Scientist: The target is a PqqD family chaperone from Cellulosilyticum, involved in lasso peptide biosynthesis. What is the site like?

Colleague: It spans several strands and the neighboring helices, with both greasy and polar side chains. Every structure and outcome here is a model's prediction, and none is a measurement.

Scientist: The target sequence is: MKKEKKLFGKEQLTLQSIVIQKKEMYLTDLDEDKVMMDLDSGNYYALNSVGASIWEAIEEAISIEAVVQKLMDEYEVEQDVCTSQVINYLQLLYNSDLIMSMN

The starting antibody Fv, numbered sequentially along each chain, is: VH: EVQLVESGGGLVQPGGSLRLSCVASGFTFSDYGMNWVRQAPGKGLEWLSYISDDGSTIYYADSVKGRFTISRDNAKNSMYLQMNSLRAEDTAVYYCVRGDINPLIVSEEYYSKSWGQGTLVTVSS VL: DIVMTQSPLSLPVTPGEPASISCRSSQSPSFARPIYLDWYLQKPGQSPQLLIYLKSLRLSGVPDRFSGSGSGTDFTLKISRVEAEDVGVYYCMQNNNGYTFGQGTRLEIK

Folding the sequences together gives this model.
């Protein structure tokens, strides 16, 4: 009997967590934002330009700390704001089964 | 057809307790997060609580945190709200609302949220 | 905590005339996520019904006289020509680890 279910990760991500995209997604514009489309599930996922930069940064395995540093180099943002929002966003992606943690 | 039916409302004294139920049909209940929303007479809508599809994620509004407990039983297609230490300001119609707290998903099905008819809770001496 | 502020709270309108409702979020613009802003209509004696999601996307079956727009923390619902069936209370709602509703705008025919 097949019992495979899509599992959301319950693990709390940290700056030391190594993350990577679970699958490729189609990105397209929706007004001032972007949308990722998962052809397998038919789901659409909304993100802003910063969210798109985060998604691109995790195309290959990378620590969350390194993602934060990349965004600090690209955007004018305070480190504590960037850190908390990047972790929270990656946690949402992880809980949605869109990324993997390689810890 | 998606249906959500609330029950368990009634008259209760301040400091009392009440348990609300919401029975779902017409969709795969275990795939969806669920919400409680209330509306005091003549007033606006107030979100109270969310529970994820598997029950692993729960949020509460500050106004009810510590007094209300949300739960679900996916085998019975049911969601519950245990209300303790009730106050006069808790008087309202209570709605169950199908939805998911995952703000990343953009889908008309997700956003076409279904609301029950509501159940009235009156807290009065 | 996030507060959604609607204006006006009461909106009498002559049928056939336009109406406009504004909503402002107290949340600063998010660095990593868009603000998910929805508009609901609660007709007399009914449960709320979704009209607009993600600021400007009209739910199937909603007349095209309804439109939503906004940027940053300021959002607007417009009705190009008010009809009698548009009477009710309009709520903006932000989804941010739970729902935050505006106070509501009662639209009435005068």

In CDR-H3, heavy-chain V106 lies against target Y44 and A46, with a backbone hydrogen bond to Y44. Is there any binding benefit from V106->M?

Colleague: Yes, a predicted benefit, and this becomes the working design. Methionine keeps the hydrogen bond and adds contact with target V35 and Y45. Its longer, flexible side chain probably covers more of the strands' hydrophobic surface.

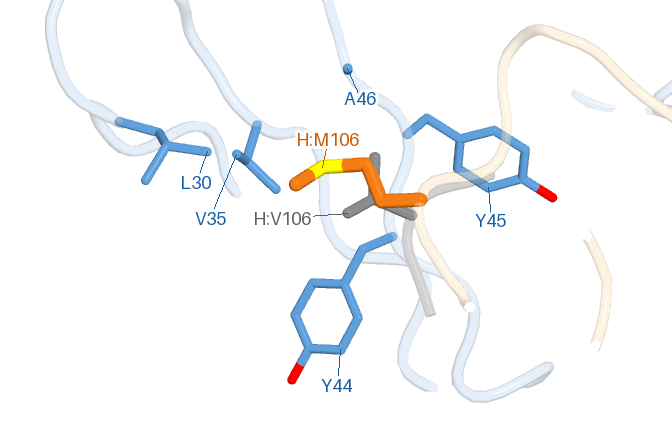
Heavy-chain V106->M near target V35, Y44, Y45 and A46, with the old side chain gray, the new one orange and target residues blue. Only one of the repeated predictions is pictured each time, with dashes for its possible hydrogen bonds; only those that persist from model to model count as bonds in the text.

Scientist: In CDR-L1, light-chain A32 touches target Q85 and hydrogen-bonds to it through the backbone. Would A32->I bind better or worse than the working design?

Colleague: Better, by prediction, so it is carried forward. Isoleucine nestles against target I54, Q85, V86 and Y89, and its backbone bond goes to N48 instead. It seems to fill a greasy space between helices that alanine leaves open.

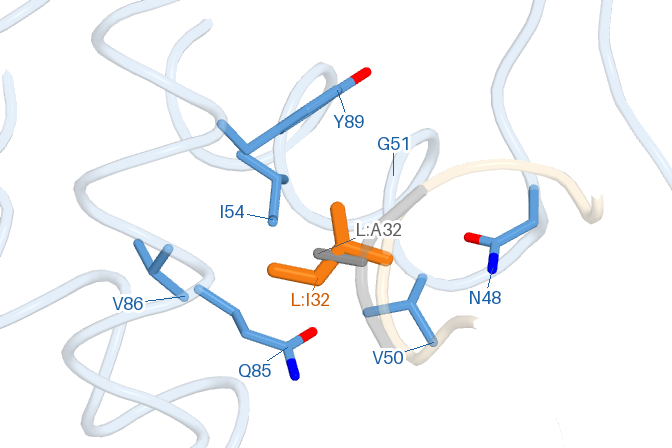
Light-chain A32->I with target N48, I54, Q85, V86 and Y89.

Scientist: Heavy-chain I105 rests on target Y45. Light-chain R33 rests on target Y89, with a backbone bond to N48. With I105->N and R33->E, would the binder hold on more firmly?

Colleague: No, about as firmly in the model, so neither is kept. The asparagine still meets target Y45 and adds a hydrogen bond to N43, while glutamate retains both arginine contacts. Charge at light-chain 33 may matter little, though the two effects could cancel.

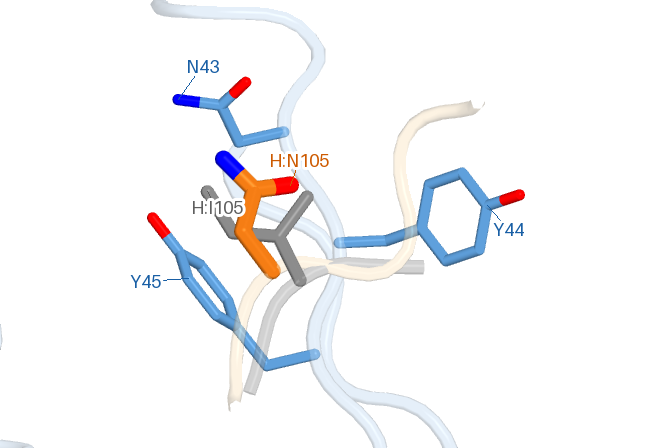
Heavy-chain I105->N beside target N43, Y44 and Y45.

Scientist: Take light-chain R33 again, along with light-chain S56 in CDR-L2, which hydrogen-bonds to target D31. True or false: R33->F with S56->T would outperform the working design.

Colleague: True, it is predicted to, and both are kept. Phenylalanine holds the backbone bond and lies across target N88, Y89 and L92, while threonine only grazes D31. A ring plausibly suits that helix face, but this pair cannot separate the credit.

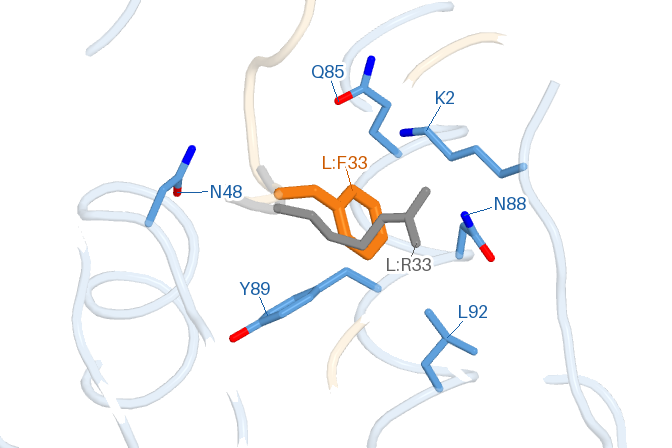
Light-chain R33->F with target N48, N88, Y89 and L92.

Scientist: Heavy-chain I101 touches target K5, light-chain I32 sits between the target helices, and light-chain N95 has no steady contact. Do I101->L, I32->P and N95->E together weaken or strengthen the grip?

Colleague: They greatly weaken the predicted grip and are dropped. The pose shifts, leucine loses target K5, proline trades V86 for V50, and glutamate finds no partner. Hydrogen bonds from heavy-chain N102 to target S96 and light-chain F31 to target N48 also vanish. Proline may distort the loop, but any of the three could contribute.

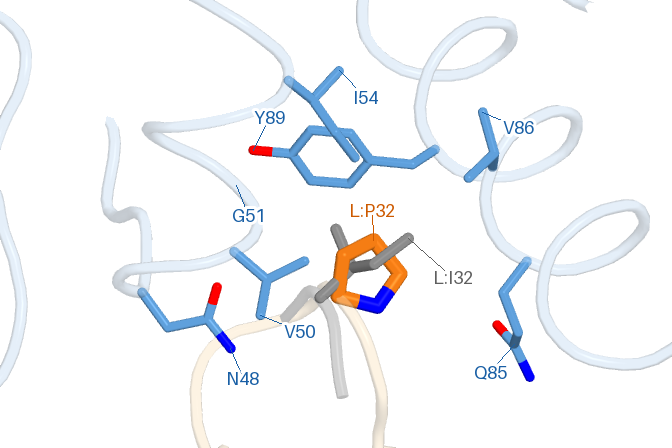
Light-chain I32->P with target N48, V50, I54, Q85, V86 and Y89.

Scientist: Light-chain Y99, in CDR-L3, makes no lasting contact with the target. Any benefit from Y99->L?

Colleague: No predicted benefit and no harm, so tyrosine stays. Leucine makes no lasting contact either, which probably explains the tie.

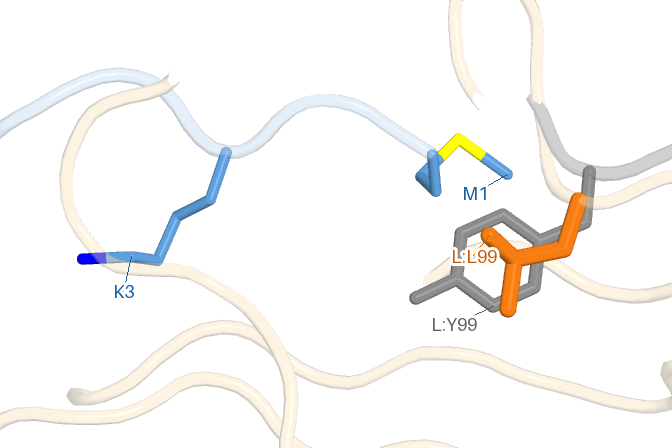
Light-chain Y99->L, shown with target M1 and K3.

Scientist: Light-chain P34 sits against target A46 and L47. Would P34->Y bind better or worse?

Colleague: Far worse, the model predicts, and proline stays. No reliable pose emerges, so there are no new contacts to read. The large ring may not fit, or the loop may need proline's rigidity.

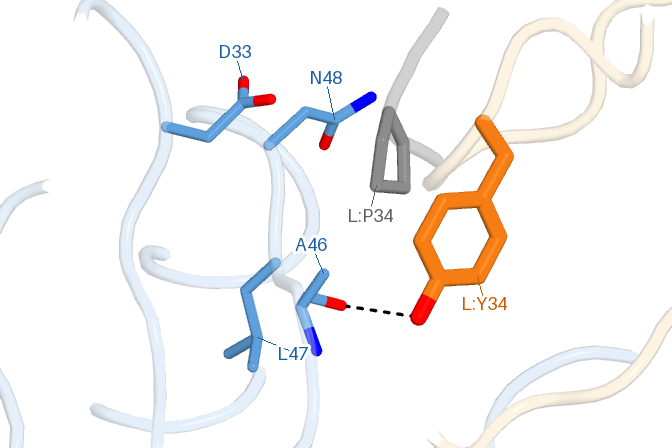
Light-chain P34->Y with target D33, A46, L47 and N48.

Scientist: Heavy-chain L104 contacts target Y89, L92 and L93, and its backbone pairs with that of target A46. Would L104->D give a firmer hold?

Colleague: No, a looser one is expected, so leucine remains. The binder shifts, and aspartate keeps only target L92, losing the backbone pairing too. A short, charged side chain is probably costly to bury in this hydrophobic patch.

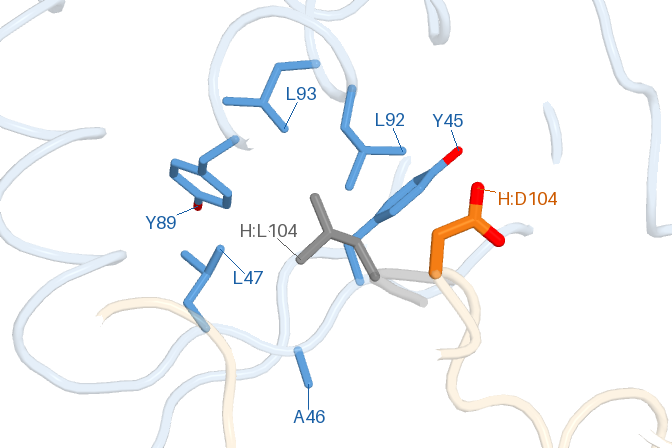
Heavy-chain L104->D with target A46, Y89, L92 and L93.

Scientist: Light-chain S30 just brushes target N48. True or false: S30->T would outperform the working design.

Colleague: False, the predictions tie, and serine stays. Threonine brushes the same residue, so its extra methyl apparently finds little to engage.

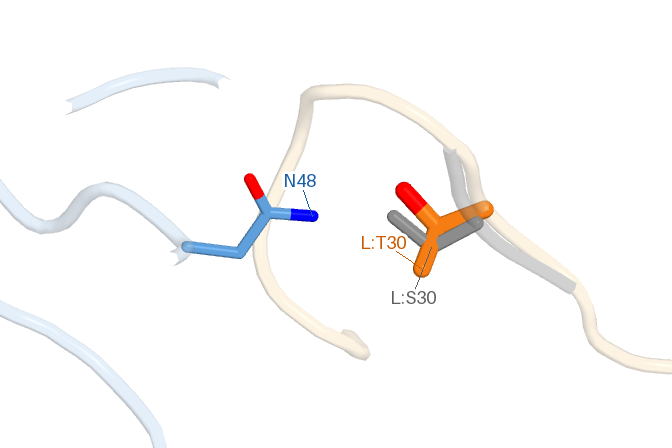
Light-chain S30->T beside target N48.

Scientist: Back to heavy-chain I101, on target K5, and light-chain N95, with no steady partner. Do I101->L and N95->W weaken or strengthen the grip?

Colleague: They weaken it in the model, and both are discarded. Neither new residue contacts the target steadily, and the pose moves. Both designs with I101->L lose target K5 and shift, which casts suspicion on it, but both also alter light-chain N95.

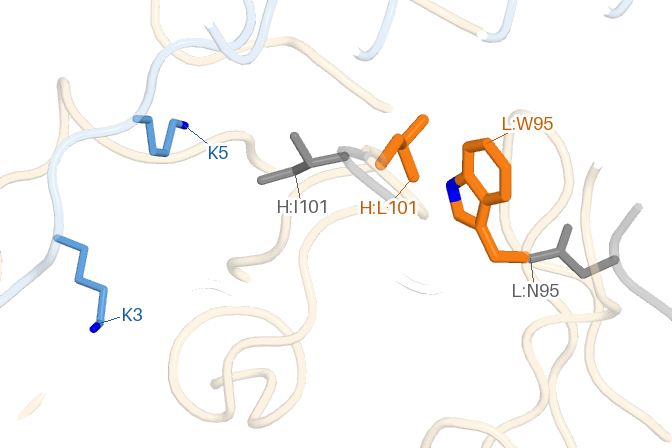
Heavy-chain I101->L and light-chain N95->W, shown with target K3 and K5.

Scientist: Light-chain F33 covers target N88, Y89 and L92, with its backbone bonded to N48. Any benefit from F33->K?

Colleague: None, it's a predicted liability, so phenylalanine stays. Lysine keeps the bond and target Y89 but loses N88 and L92. This lone replacement suggests that the ring's broader coverage is useful.

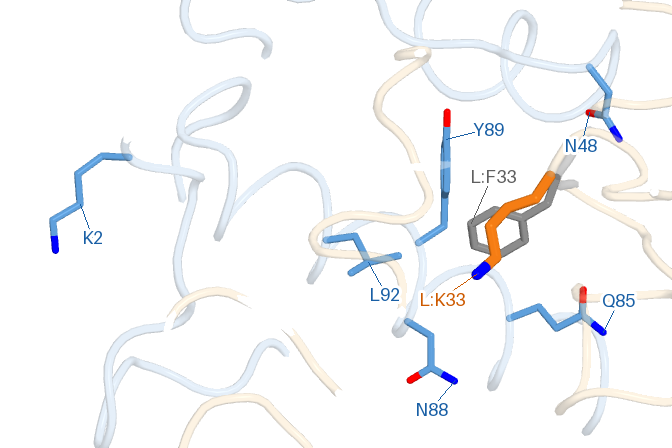
Light-chain F33->K with target N48, N88, Y89 and L92.

Scientist: Heavy-chain P103 touches target L92, while heavy-chain Y110 and S112 have no steady contacts. Would P103->K, Y110->N and S112->K together bind better or worse?

Colleague: Better, as computed, and all three join the working design. None of the new side chains contacts the target steadily, although heavy-chain N102 now meets target L92 and light-chain P34 meets target D33. CDR-H3 may settle differently, but the contacts don't clearly explain the gain or single out a replacement.

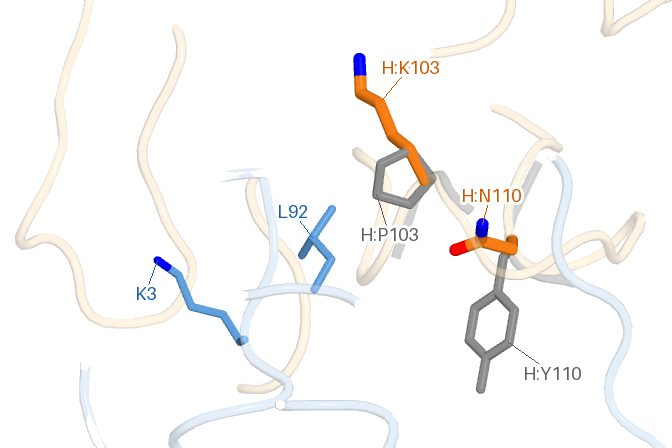
Heavy-chain P103->K and Y110->N, shown with target K3 and L92.

Scientist: Heavy-chain D53, in CDR-H2, grazes target K6, and light-chain F33 still covers target N88, Y89 and L92. With D53->S and F33->R, would the hold be firmer?

Colleague: No, the predicted hold is about the same, and neither is kept. Serine has no steady contact, and arginine gives up target N88 and L92. Two CDR-H3 hydrogen bonds disappear, while light-chain K55 gains a salt bridge to target D33 and light-chain T56 bonds to target D31. Those gains may offset the losses, so the ring looks helpful without being essential.

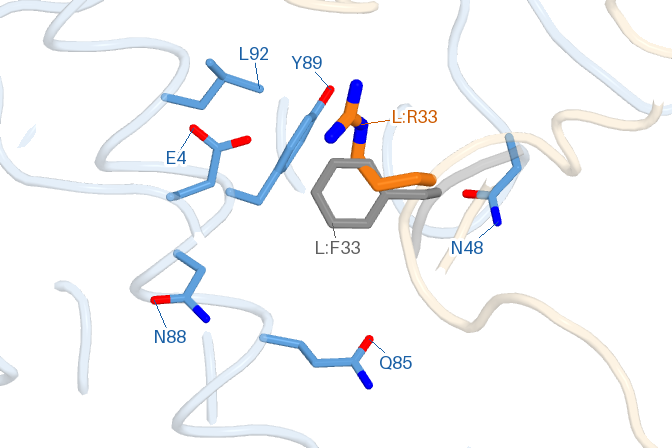
Light-chain F33->R with target N48, N88, Y89 and L92.

Scientist: Heavy-chain M106 now spans target L30, V35 and Y44 through A46. Light-chain I32 and F33 lie against the target helices, both touching Y89. True or false: M106->V, I32->V and F33->G together would outperform the working design.

Colleague: False, they are predicted to underperform and are set aside. The heavy-chain valine loses target L30 and V35, the light-chain valine trades V86 for V50, and glycine keeps only the backbone bond to N48. Shrinking all three probably sacrifices too much packing, though their shares are unclear.

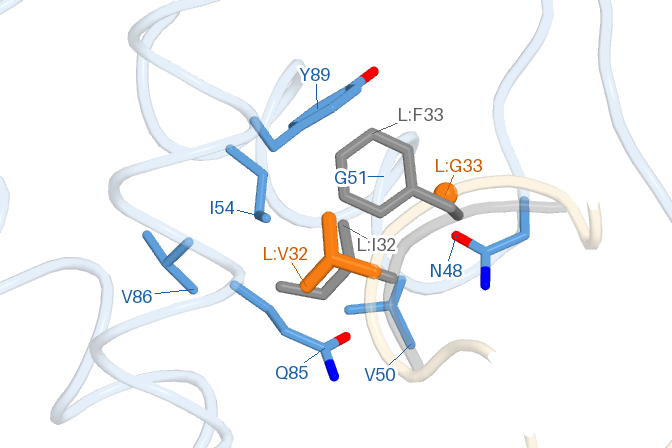
Light-chain I32->V and F33->G with target N48, V50, I54, Q85, V86 and Y89.

Scientist: Light-chain F31 is surrounded by target V50, L71, Y75, V77, C82 and Q85, with a backbone bond to N48. Light-chain L54 only skims target A46. Do F31->E and L54->N weaken or strengthen the grip?

Colleague: They sharply weaken the predicted grip, so both are dropped. The model cannot place the binder with confidence. Putting a charge into that largely hydrophobic pocket is the likelier cause, though L54->N may contribute.

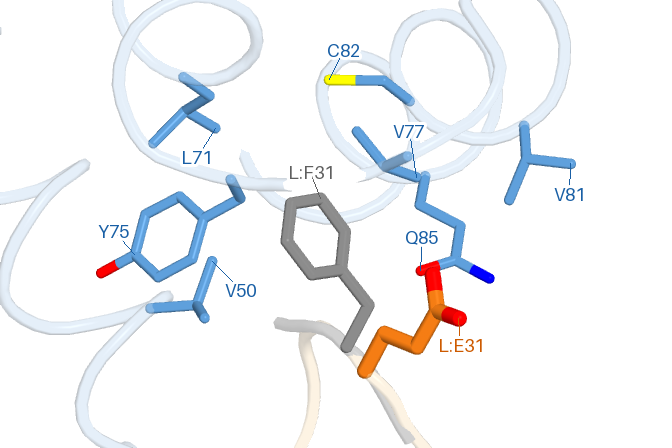
Light-chain F31->E with target V50, L71, Y75, V77, C82 and Q85.

Scientist: Light-chain I32 touches target I54, Q85, V86 and Y89 and bonds to N48, while light-chain N97 has no steady contact. Any benefit from I32->P with N97->G?

Colleague: None, the pair is a large predicted liability and is not kept. Glycine has no partner, proline again trades target V86 for V50, and light-chain positions 31 and 32 both lose their backbone bonds to target N48. Both designs with this proline fare far worse, hinting that it disturbs CDR-L1, although it never appears alone.

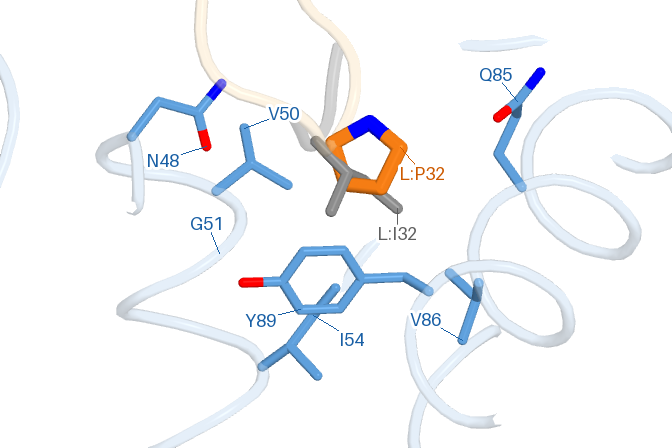
Light-chain I32->P with target N48, V50, I54, Q85, V86 and Y89.

Scientist: Which design comes out best overall?

Colleague: The one with heavy-chain P103->K, V106->M, Y110->N and S112->K, plus light-chain A32->I, R33->F and S56->T. It is predicted to bind far better than the start, with a confidently modelled interface.

Its sequence is: VH: EVQLVESGGGLVQPGGSLRLSCVASGFTFSDYGMNWVRQAPGKGLEWLSYISDDGSTIYYADSVKGRFTISRDNAKNSMYLQMNSLRAEDTAVYYCVRGDINKLIMSEENYKKSWGQGTLVTVSS VL: DIVMTQSPLSLPVTPGEPASISCRSSQSPSFIFPIYLDWYLQKPGQSPQLLIYLKTLRLSGVPDRFSGSGSGTDFTLKISRVEAEDVGVYYCMQNNNGYTFGQGTRLEIK

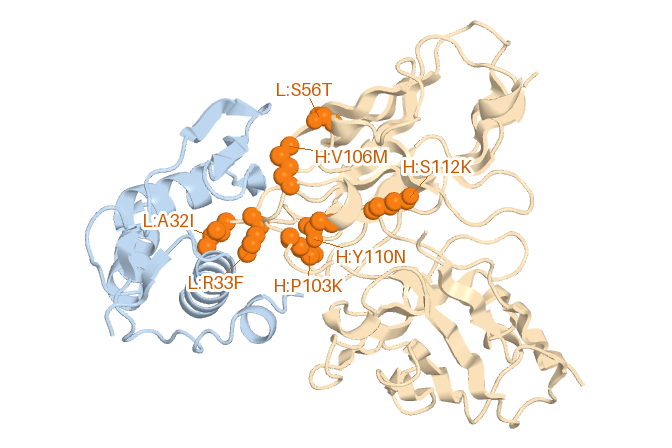
The whole final complex, with the target pale blue, the binder pale orange and side chains that differ from the start as orange spheres.

Scientist: So what does this target want from a binder?

Colleague: The predictions favor hydrophobic packing from two loops, supported by backbone hydrogen bonds. In CDR-H3, they favor leucine at heavy-chain 104 against target Y89, L92 and L93, and a long, flexible methionine at 106 across the strands, with those backbones paired to target A46 and Y44.

In CDR-L1, they favor an aromatic ring at light-chain 31 in the pocket by target V50, L71 and Y75, isoleucine at 32, preferably a ring at 33, and the compact proline at 34. The backbones of 31 through 33 bond to target N48. At the rim, light-chain K55 pairs with target D31 and E32, though its value is untested.

The predictions argue against aspartate at heavy-chain 104, lysine at light-chain 33 and a bulky ring at light-chain 34. Less certainly, since these come with other replacements, they discourage a charge at light-chain 31, proline at light-chain 32 and shrinking several packing side chains at once.